Engineer: The surface this nanobody covers, on a Transposase IS200-like domain-containing protein from Eubacteriales, spans histidine-rich strands, a helical stretch with acidic side chains, and nearby loops.

The target is: METKDKLPKRKKNRLKDYDYSGSGAYFITVCTKEGECIFWDKSQPEFVGEDSILPPENVRLSTCGEIVKEAIEFIPKQYTHIELLRYVVMPNHIHMVLFIPYTDGKTIASPTGISTVVGQMKRYVSKKIGEGIWQKSFHDHVIRDKSDYEEIEKYIYENPAKWQYDCFYKKSK

The starting nanobody is: EVQLVESGGGLVQAGESLRLSCAASGSSRRLFLMGWYRQPPGKQREGVAAIMFTGATMYAESVKGRFAISKANAKNTVYLQMNSLRPEDTAVYYCKVENAGASYWGQGTQVTVSS

The two are predicted to dock like this:
């Protein structure tokens, strides 16, 4: 049994649970302005039958959606300290899980934080599309344990098939 | 398994405010999305506002700037503050919550906005 008779060091100007702009897994949501549905191709059916499966990788994306997909997938190439575990491009928002592994040599570098990474991704997409498309900020949740990750992973995987039932759903025109 | 208790509906005059609330109980699993839908008389049910557990929100165009959705995570409770109400906001308002496996609906609460 390990005791915690002293605050872990060092540490650190933050609470333990909050001090992971570095290592750990982050569930991130970024939404379009006005909830505008611009990321799915018009040929992608919004309604699928109950029990249908539509994995995130099988969604038919619009030109804007392909730009977002490219930007998301480029994150681990541009920031080699970050792994992309899961993502989904929904008609008016995205979800992704970014992971910053603990060091593989016990040497810790504290490179670019998640906030900066997401900001650069959003900027790239808006520039490529030619207009601002995002709500002002993004939303994140630090994934605390395996059970939390498994619930999030299931949610992401099932999101496209349940789009018409999603609280963010808007009919596209 | 998940039980929803809605409150806050009623009859008000145009320009007034109401606050709806919806408390979810009976689930230890994370509620990923919580939101409000409404069904105006003789029309199909439509989404009004939604909030993710992370704080991300979305609003129907017709209510933007007038309605505000918020949550109290510790209580699994979602609120809809409805300001500057108009007669066209008259509807049955439904709470909906989602976890990773299923979604759950409330029974609805009537909001009536008179001239």
């Amino acid at each position: 049994m390990e005791t915690k008779d002293k605050l872990p060091k060092r540490k650190k100007n933050r609470l333990k649970d909050y001090d992971y702009s570095g290592s750990g897994a982050y569930f991130i949501t970024v939404c379009t302005k006005e909830g505008e549905c611009i990321f799915w191709d018009k040929s992608q059916p919004e309604f699928v039958g109950e029990d249908s499966i539509l994995p995130p990788e099988n969604v038919r994306l619009s030109t804007c959606g392909e730009i977002v997909k490219e930007a998301i997938e480029f994150i681990p190439k541009q920031y080699t300290h970050i792994e992309l575990l899961r993502y989904v491009v929904m008609p008016n928002h995205i979800h992704m899980v970014l992971f910053i592994p603990y060091t593989d040599g016990k040497t810790i570098a504290s490179p670019t934080g998640i906030s900066t990474v997401v900001g650069q991704m959003k900027r790239y997409v808006s520039k490529k599309i030619g207009e601002g498309i995002w709500q002002k900020s993004f939303h994140d949740h630090v994934i605390r344990d395996k059970s939390d990750y498994e619930e999030i992973e299931k949610y992401i995987y099932e999101n496209p098939a349940k789009w018409q039932y999603d609280c963010f759903y808007k009919k596209s025109k | 398994e998940v039980q929803l208790v809605e409150s806050g509906g009623g009859l008000v005059q145009a320009g007034e405010s109401l606050r709806l609330s919806c408390a979810a109980s009976g689930s230890s699993r994370r509620l990923f999305l919580m939101g409000w839908y409404r069904q105006p008389p003789g029309k199909q049910r439509e989404g009004v506002a939604a909030i993710m557990f992370t704080g991300a929100t979305m609003y129907a165009e017709s209510v933007k700037g007038r309605f505000a959705i918020s949550k109290a995570n510790a209580k699994n409770t979602v609120y809809l503050q409805m300001n500057s109400l108009r007669p066209e906001d008259t509807a049955v308002y439904y709470c909906k919550v989602e976890n990773a496996g299923a979604s759950y609906w409330g029974q609805g609460t009537q909001v009536t906005v008179s001239s």

Analyst: Nothing here is measured; structures and binding outcomes alike are computed. Numbering is sequential along each chain, and mutations are always the binder's.

Engineer: Classify R29Y, F32T and A50G together: enhancing, neutral or detrimental?

Analyst: Strongly detrimental to predicted affinity. Originally, binder R29 touches target E151, F32 rests against target E151, I152 and Y155, and A50 meets target C167 and F168. The variant cannot be placed reliably; lost packing is a plausible cause.

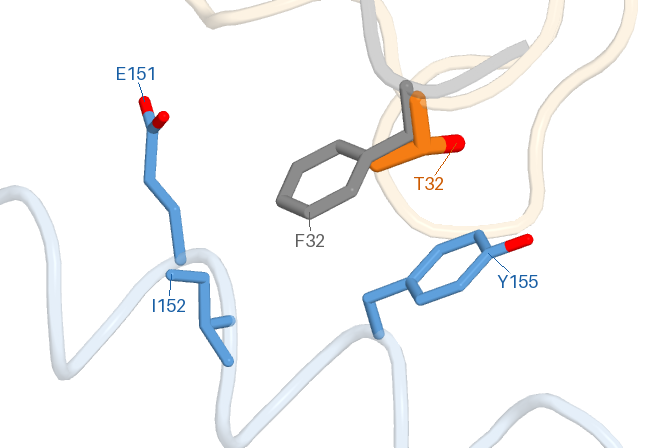
F32T beside target E151, I152 and Y155, with the old side chain gray, the new one orange and target residues blue. Throughout, dashed lines are the polar contacts of just the one model drawn; a bond that most other predictions lack is treated as absent in the text.

Engineer: Judge A56Y: does binding drop?

Analyst: Yes, predicted binding drops sharply. The alanine lies against target H139 and hydrogen-bonds to it through the backbone. Tyrosine yields no dependable pose, suggesting too little room for a ring.

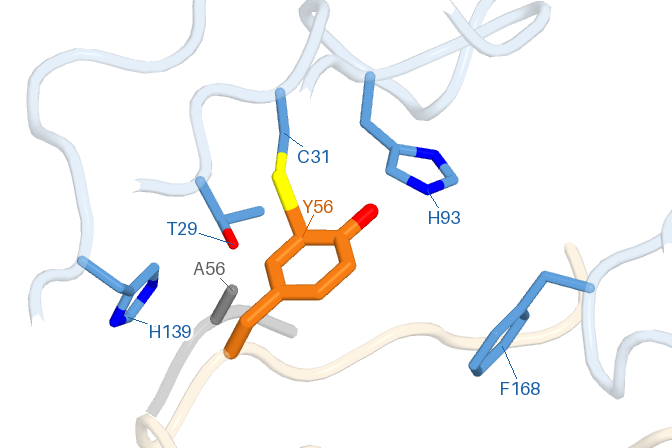
A56Y near target T29, H93 and H139.

Engineer: Is F53W with Y59F predicted to strengthen or weaken binding?

Analyst: Predicted to weaken it greatly. Binder F53 contacts target F27 and H141, while Y59 has a backbone hydrogen bond with target K170. Without a credible complex, neither the larger ring nor the missing hydroxyl can be singled out.

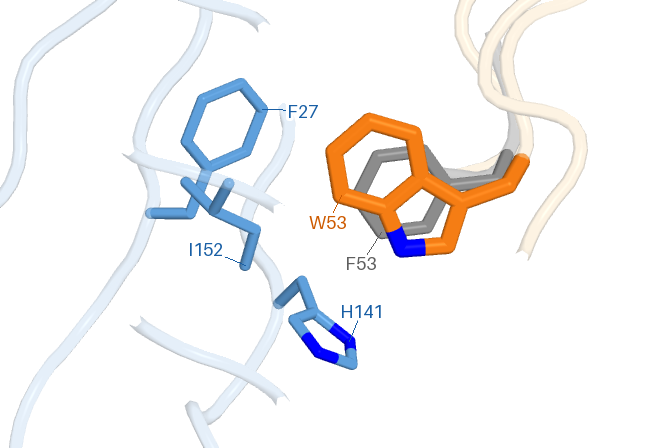
F53W beside target F27, H141 and I152.

Engineer: Do T57V, Y59W and A100T compromise recognition?

Analyst: No, modelled recognition improves, making this variant the incumbent, the design later mutations build on. Binder V57 keeps the backbone bond to target Q135, and W59 only grazes the surface. Where alanine met just target K154, T100 also reaches E151 and Y155 and makes a backbone bond with K162. Binder R30 trades its bond to target H141 for a salt bridge with E151. Broader helix contact may explain the gain, though no mutation is isolated.

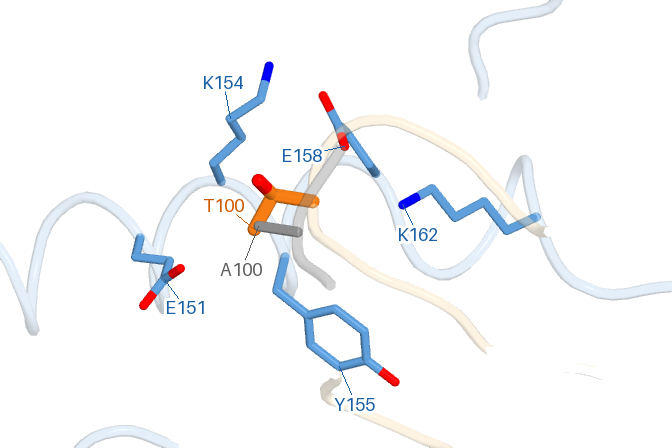
A100T among target E151, K154, Y155 and K162.

Engineer: How would you classify M52F, W59Y and T100A together?

Analyst: As highly detrimental in the prediction, with no trustworthy pose. The incumbent's M52 lies against target F27, H95 and Y155. The other mutations restore starting residues, giving up the threonine on the helix, so phenylalanine's own effect is unclear.

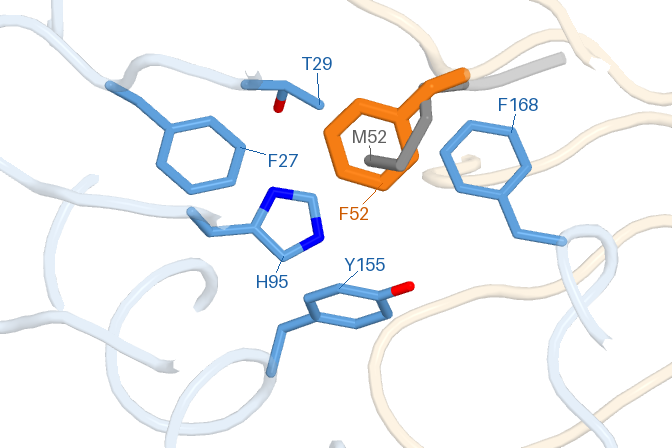
M52F near target F27, H95 and Y155.

Engineer: Does binding fall with E98K?

Analyst: Yes, computed binding falls steeply. Glutamate hydrogen-bonds to target Y155, whereas lysine merely brushes Y155 and K162, and binder N99 loses its backbone bond to K162. A positive charge probably sits poorly beside that target lysine.

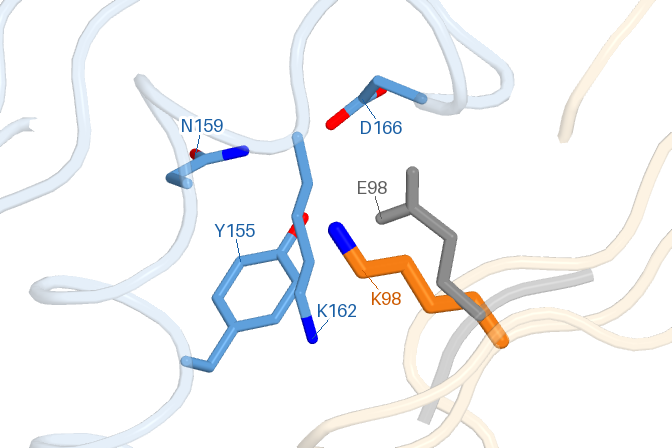
E98K beside target Y155, K162 and D166.

Engineer: Should T100S with S103T strengthen or weaken binding?

Analyst: It is predicted to weaken binding severely, with no settled pose. Binder T100 contacts target E151, K154 and Y155, while S103 hardly reaches target K162. Losing T100's methyl group could matter, but the effects are inseparable.

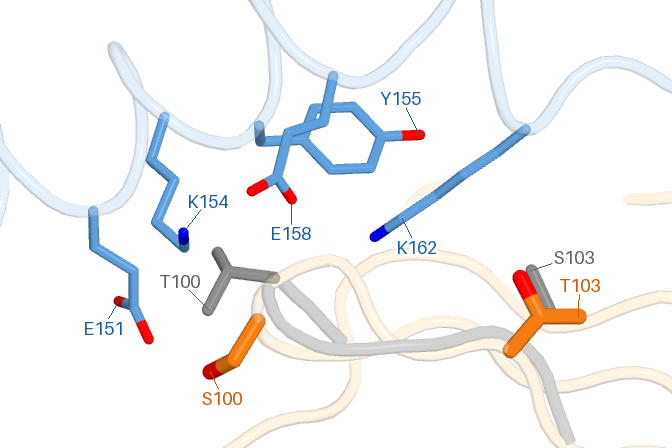
T100S and S103T with target E151, K154, Y155 and K162.

Engineer: Do F53W and G55P impair recognition?

Analyst: Yes, predicted recognition suffers badly, and placement becomes uncertain. Binder F53 touches target F27 and H141, and G55 makes a backbone bond with target H139. Proline restricts the backbone and lacks an amide hydrogen, though tryptophan could also be responsible.

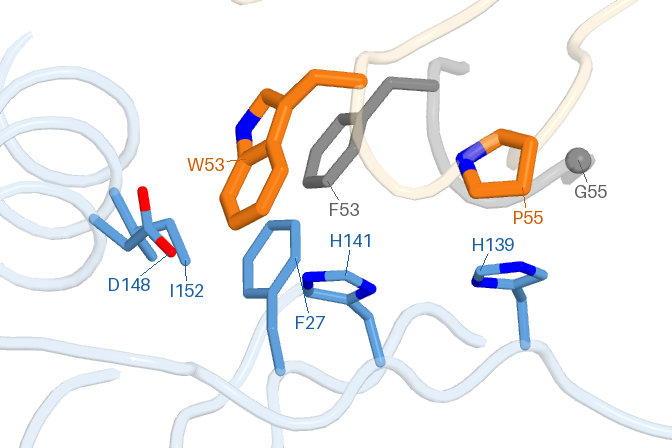
F53W and G55P near target F27, H139 and H141.

Engineer: Are G55Q, A56L and M58F together enhancing, neutral or detrimental?

Analyst: Very detrimental, as modelled. In the incumbent, G55 and A56 lie by target H139, and M58 meets target C31, H93 and F168. Every replacement adds bulk, so crowding is plausible, but no reliable structure shows it.

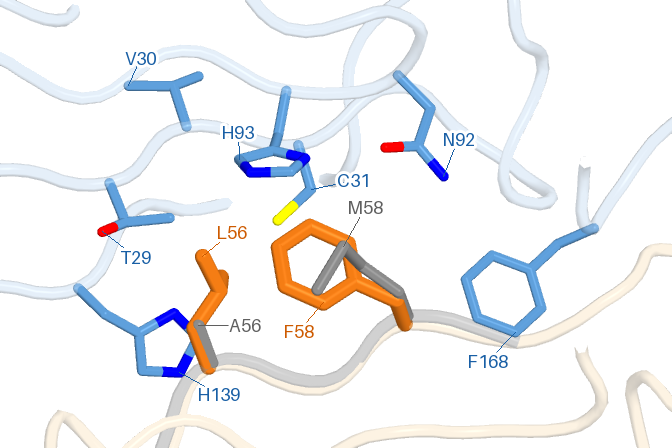
M58F and A56L among target C31, H93, H139 and F168.

Engineer: Judge M52F with K96L: does binding drop?

Analyst: No, predicted binding climbs, and both join the incumbent. Binder residue 52 shifts from target F27, H95 and Y155 to T29, C31, H93 and H95, where a flat ring may suit the histidines. Binder T54 gains a hydrogen bond to target T29, and binder F32 reaches target F27. L96 makes no steady contact, but removing a lysine near target K162 may ease repulsion. M52F also appeared in a losing variant, so the accompanying mutations evidently matter.

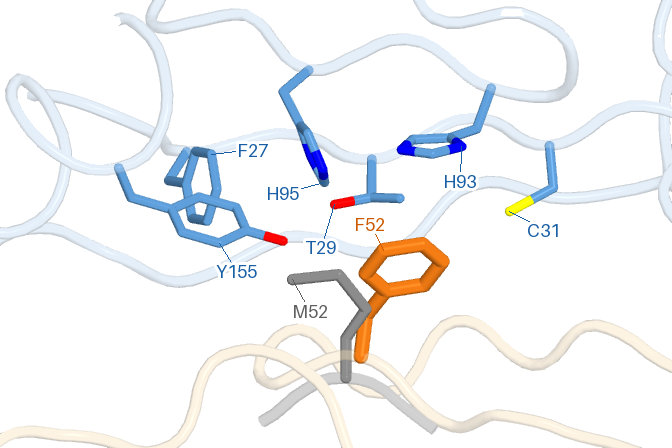
M52F beside target T29, C31, H93 and H95.

Engineer: Are R30H, T54K and T100Y expected to strengthen or weaken binding?

Analyst: Expected to weaken it drastically, leaving no convincing pose. Binder R30 forms salt bridges with target D148 and E151, which a mostly neutral histidine is unlikely to keep. Binder T54, bonded to target T29, and T100, against the helix, both become much bulkier.

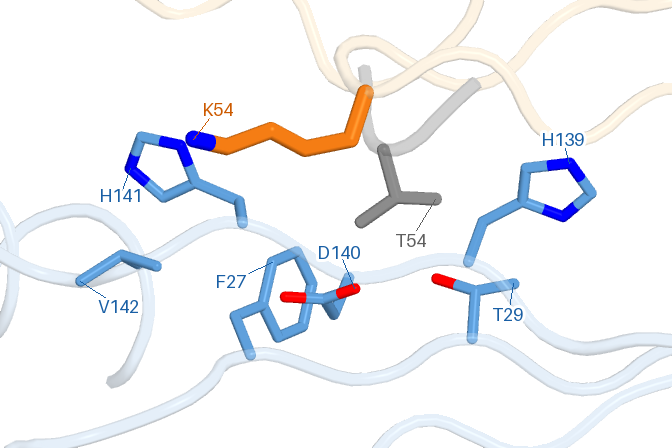
T54K near target F27, T29, H139 and D140.

Engineer: Does L33Y compromise recognition?

Analyst: No, predicted recognition improves greatly, and this becomes the incumbent. Leucine only skims target Y155. Tyrosine lies against target D166 and C167, hydrogen-bonding to the former and to the latter's backbone. Binder Y37 and R45 also gain contacts there. A longer side chain with a polar tip seems to anchor this loop.

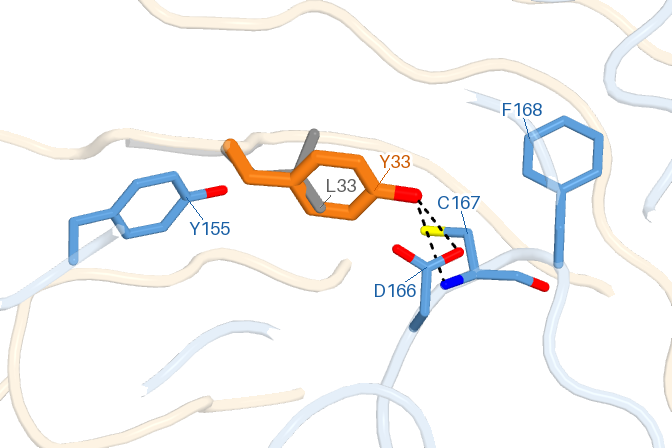
L33Y beside target Y155, D166 and C167.

Engineer: Classify the effect of Y33W with A102S.

Analyst: Strongly detrimental to computed affinity. Tryptophan still touches target D166 and C167 but loses tyrosine's hydrogen bonds. Binder residue 102 gives up only a glancing contact with target K162, so those bonds are the likelier explanation.

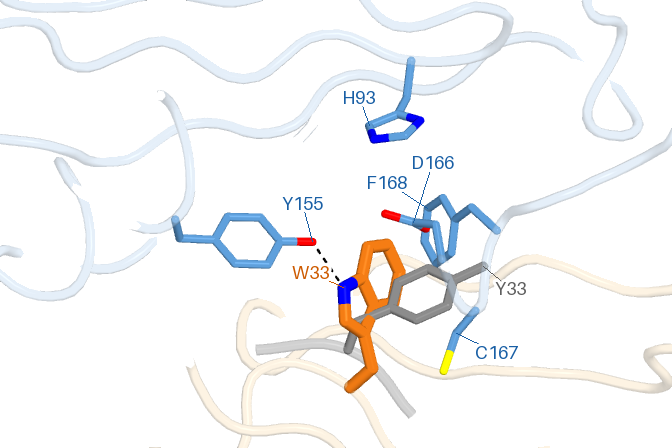
Y33W near target D166, C167 and F168.

Engineer: With R30T and F52N, does binding drop?

Analyst: Yes, modelled binding plunges, and no clear pose emerges. Threonine lacks arginine's charge and reach toward target D148 and E151, while asparagine removes the ring against target H93 and H95. Either loss might suffice.

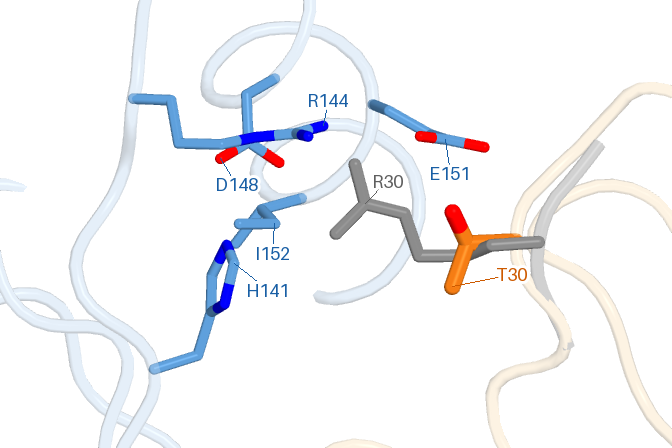
R30T beside target D148 and E151.

Engineer: Is F32L predicted to strengthen or weaken binding?

Analyst: Predicted to weaken it. Phenylalanine spans target F27, E151, I152 and Y155, whereas leucine keeps only Y155. Binder Y33 also loses its hold on target C167. Hydrophobicity alone apparently cannot replace the ring's breadth.

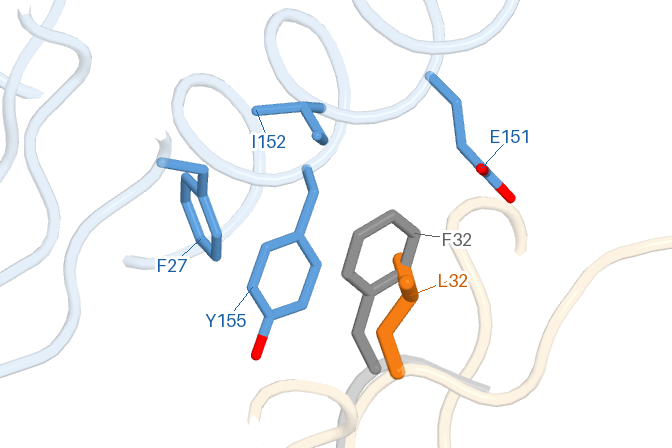
F32L among target F27, E151, I152 and Y155.

Engineer: Do Y33H and T54L compromise recognition?

Analyst: Yes, heavily in the prediction, and the pose shifts. Histidine keeps the bond to target C167's backbone but bonds to Y155 instead of D166. Leucine loses threonine's hydrogen bond to target T29. Both changes may contribute.

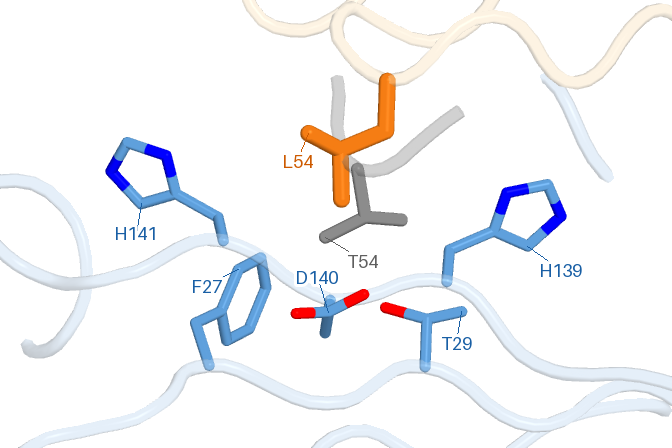
T54L near target F27, T29, H139 and H141.

Engineer: Is E98D enhancing, neutral or detrimental?

Analyst: About neutral for predicted affinity, so the incumbent stays. The shorter aspartate loses the hydrogen bond to target Y155 and scarcely reaches K162. Set beside E98K, this suggests that charge matters more than that bond.

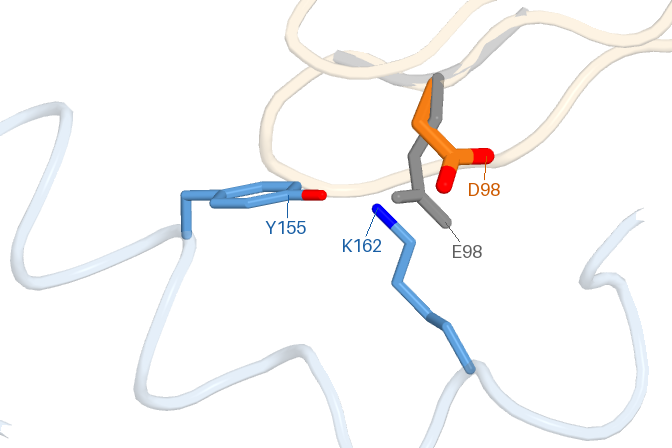
E98D beside target Y155 and K162.

Engineer: Which design comes out best?

Analyst: The one carrying L33Y, M52F, T57V, Y59W, K96L and A100T. It has a confidently modelled interface and is predicted to bind far better than the start.

Its sequence is: EVQLVESGGGLVQAGESLRLSCAASGSSRRLFYMGWYRQPPGKQREGVAAIFFTGAVMWAESVKGRFAISKANAKNTVYLQMNSLRPEDTAVYYCLVENTGASYWGQGTQVTVSS

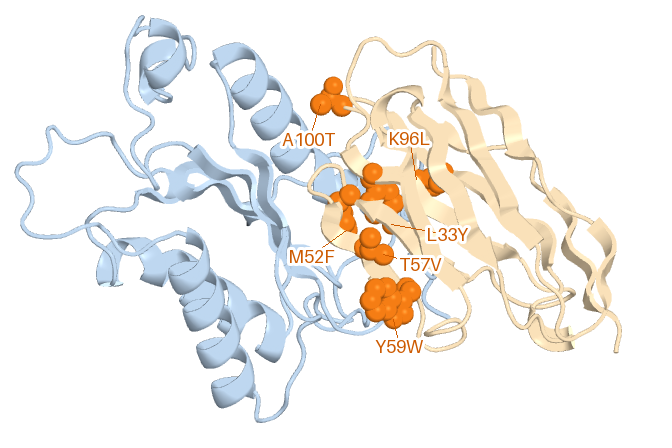
The whole final complex, with the target pale blue, the binder pale orange and side chains that differ from the start as orange spheres.

Engineer: What does this target want from a binder?

Analyst: Single mutations give the clearest lessons. The predictions favor tyrosine at binder position 33, bonding to target D166 and C167; phenylalanine at 32, bridging target F27 and the helix; a small residue at 56, against target H139; and an acidic one at 98, near target K162.

Combined mutations suggest, less firmly, arginine at binder position 30 for target D148 and E151, threonine at 54 for target T29, and threonine at 100 along the helix. They also favor phenylalanine at 52 against target H93 and H95, accompanied by leucine at 96, which touches target Y165 and C167 in the final model.

The predictions disfavor lysine at binder position 98, a smaller side chain at 32, variants that sacrifice Y33's hydrogen bonds, and added bulk across positions 53 to 56, where the binder lies close to the target's strands.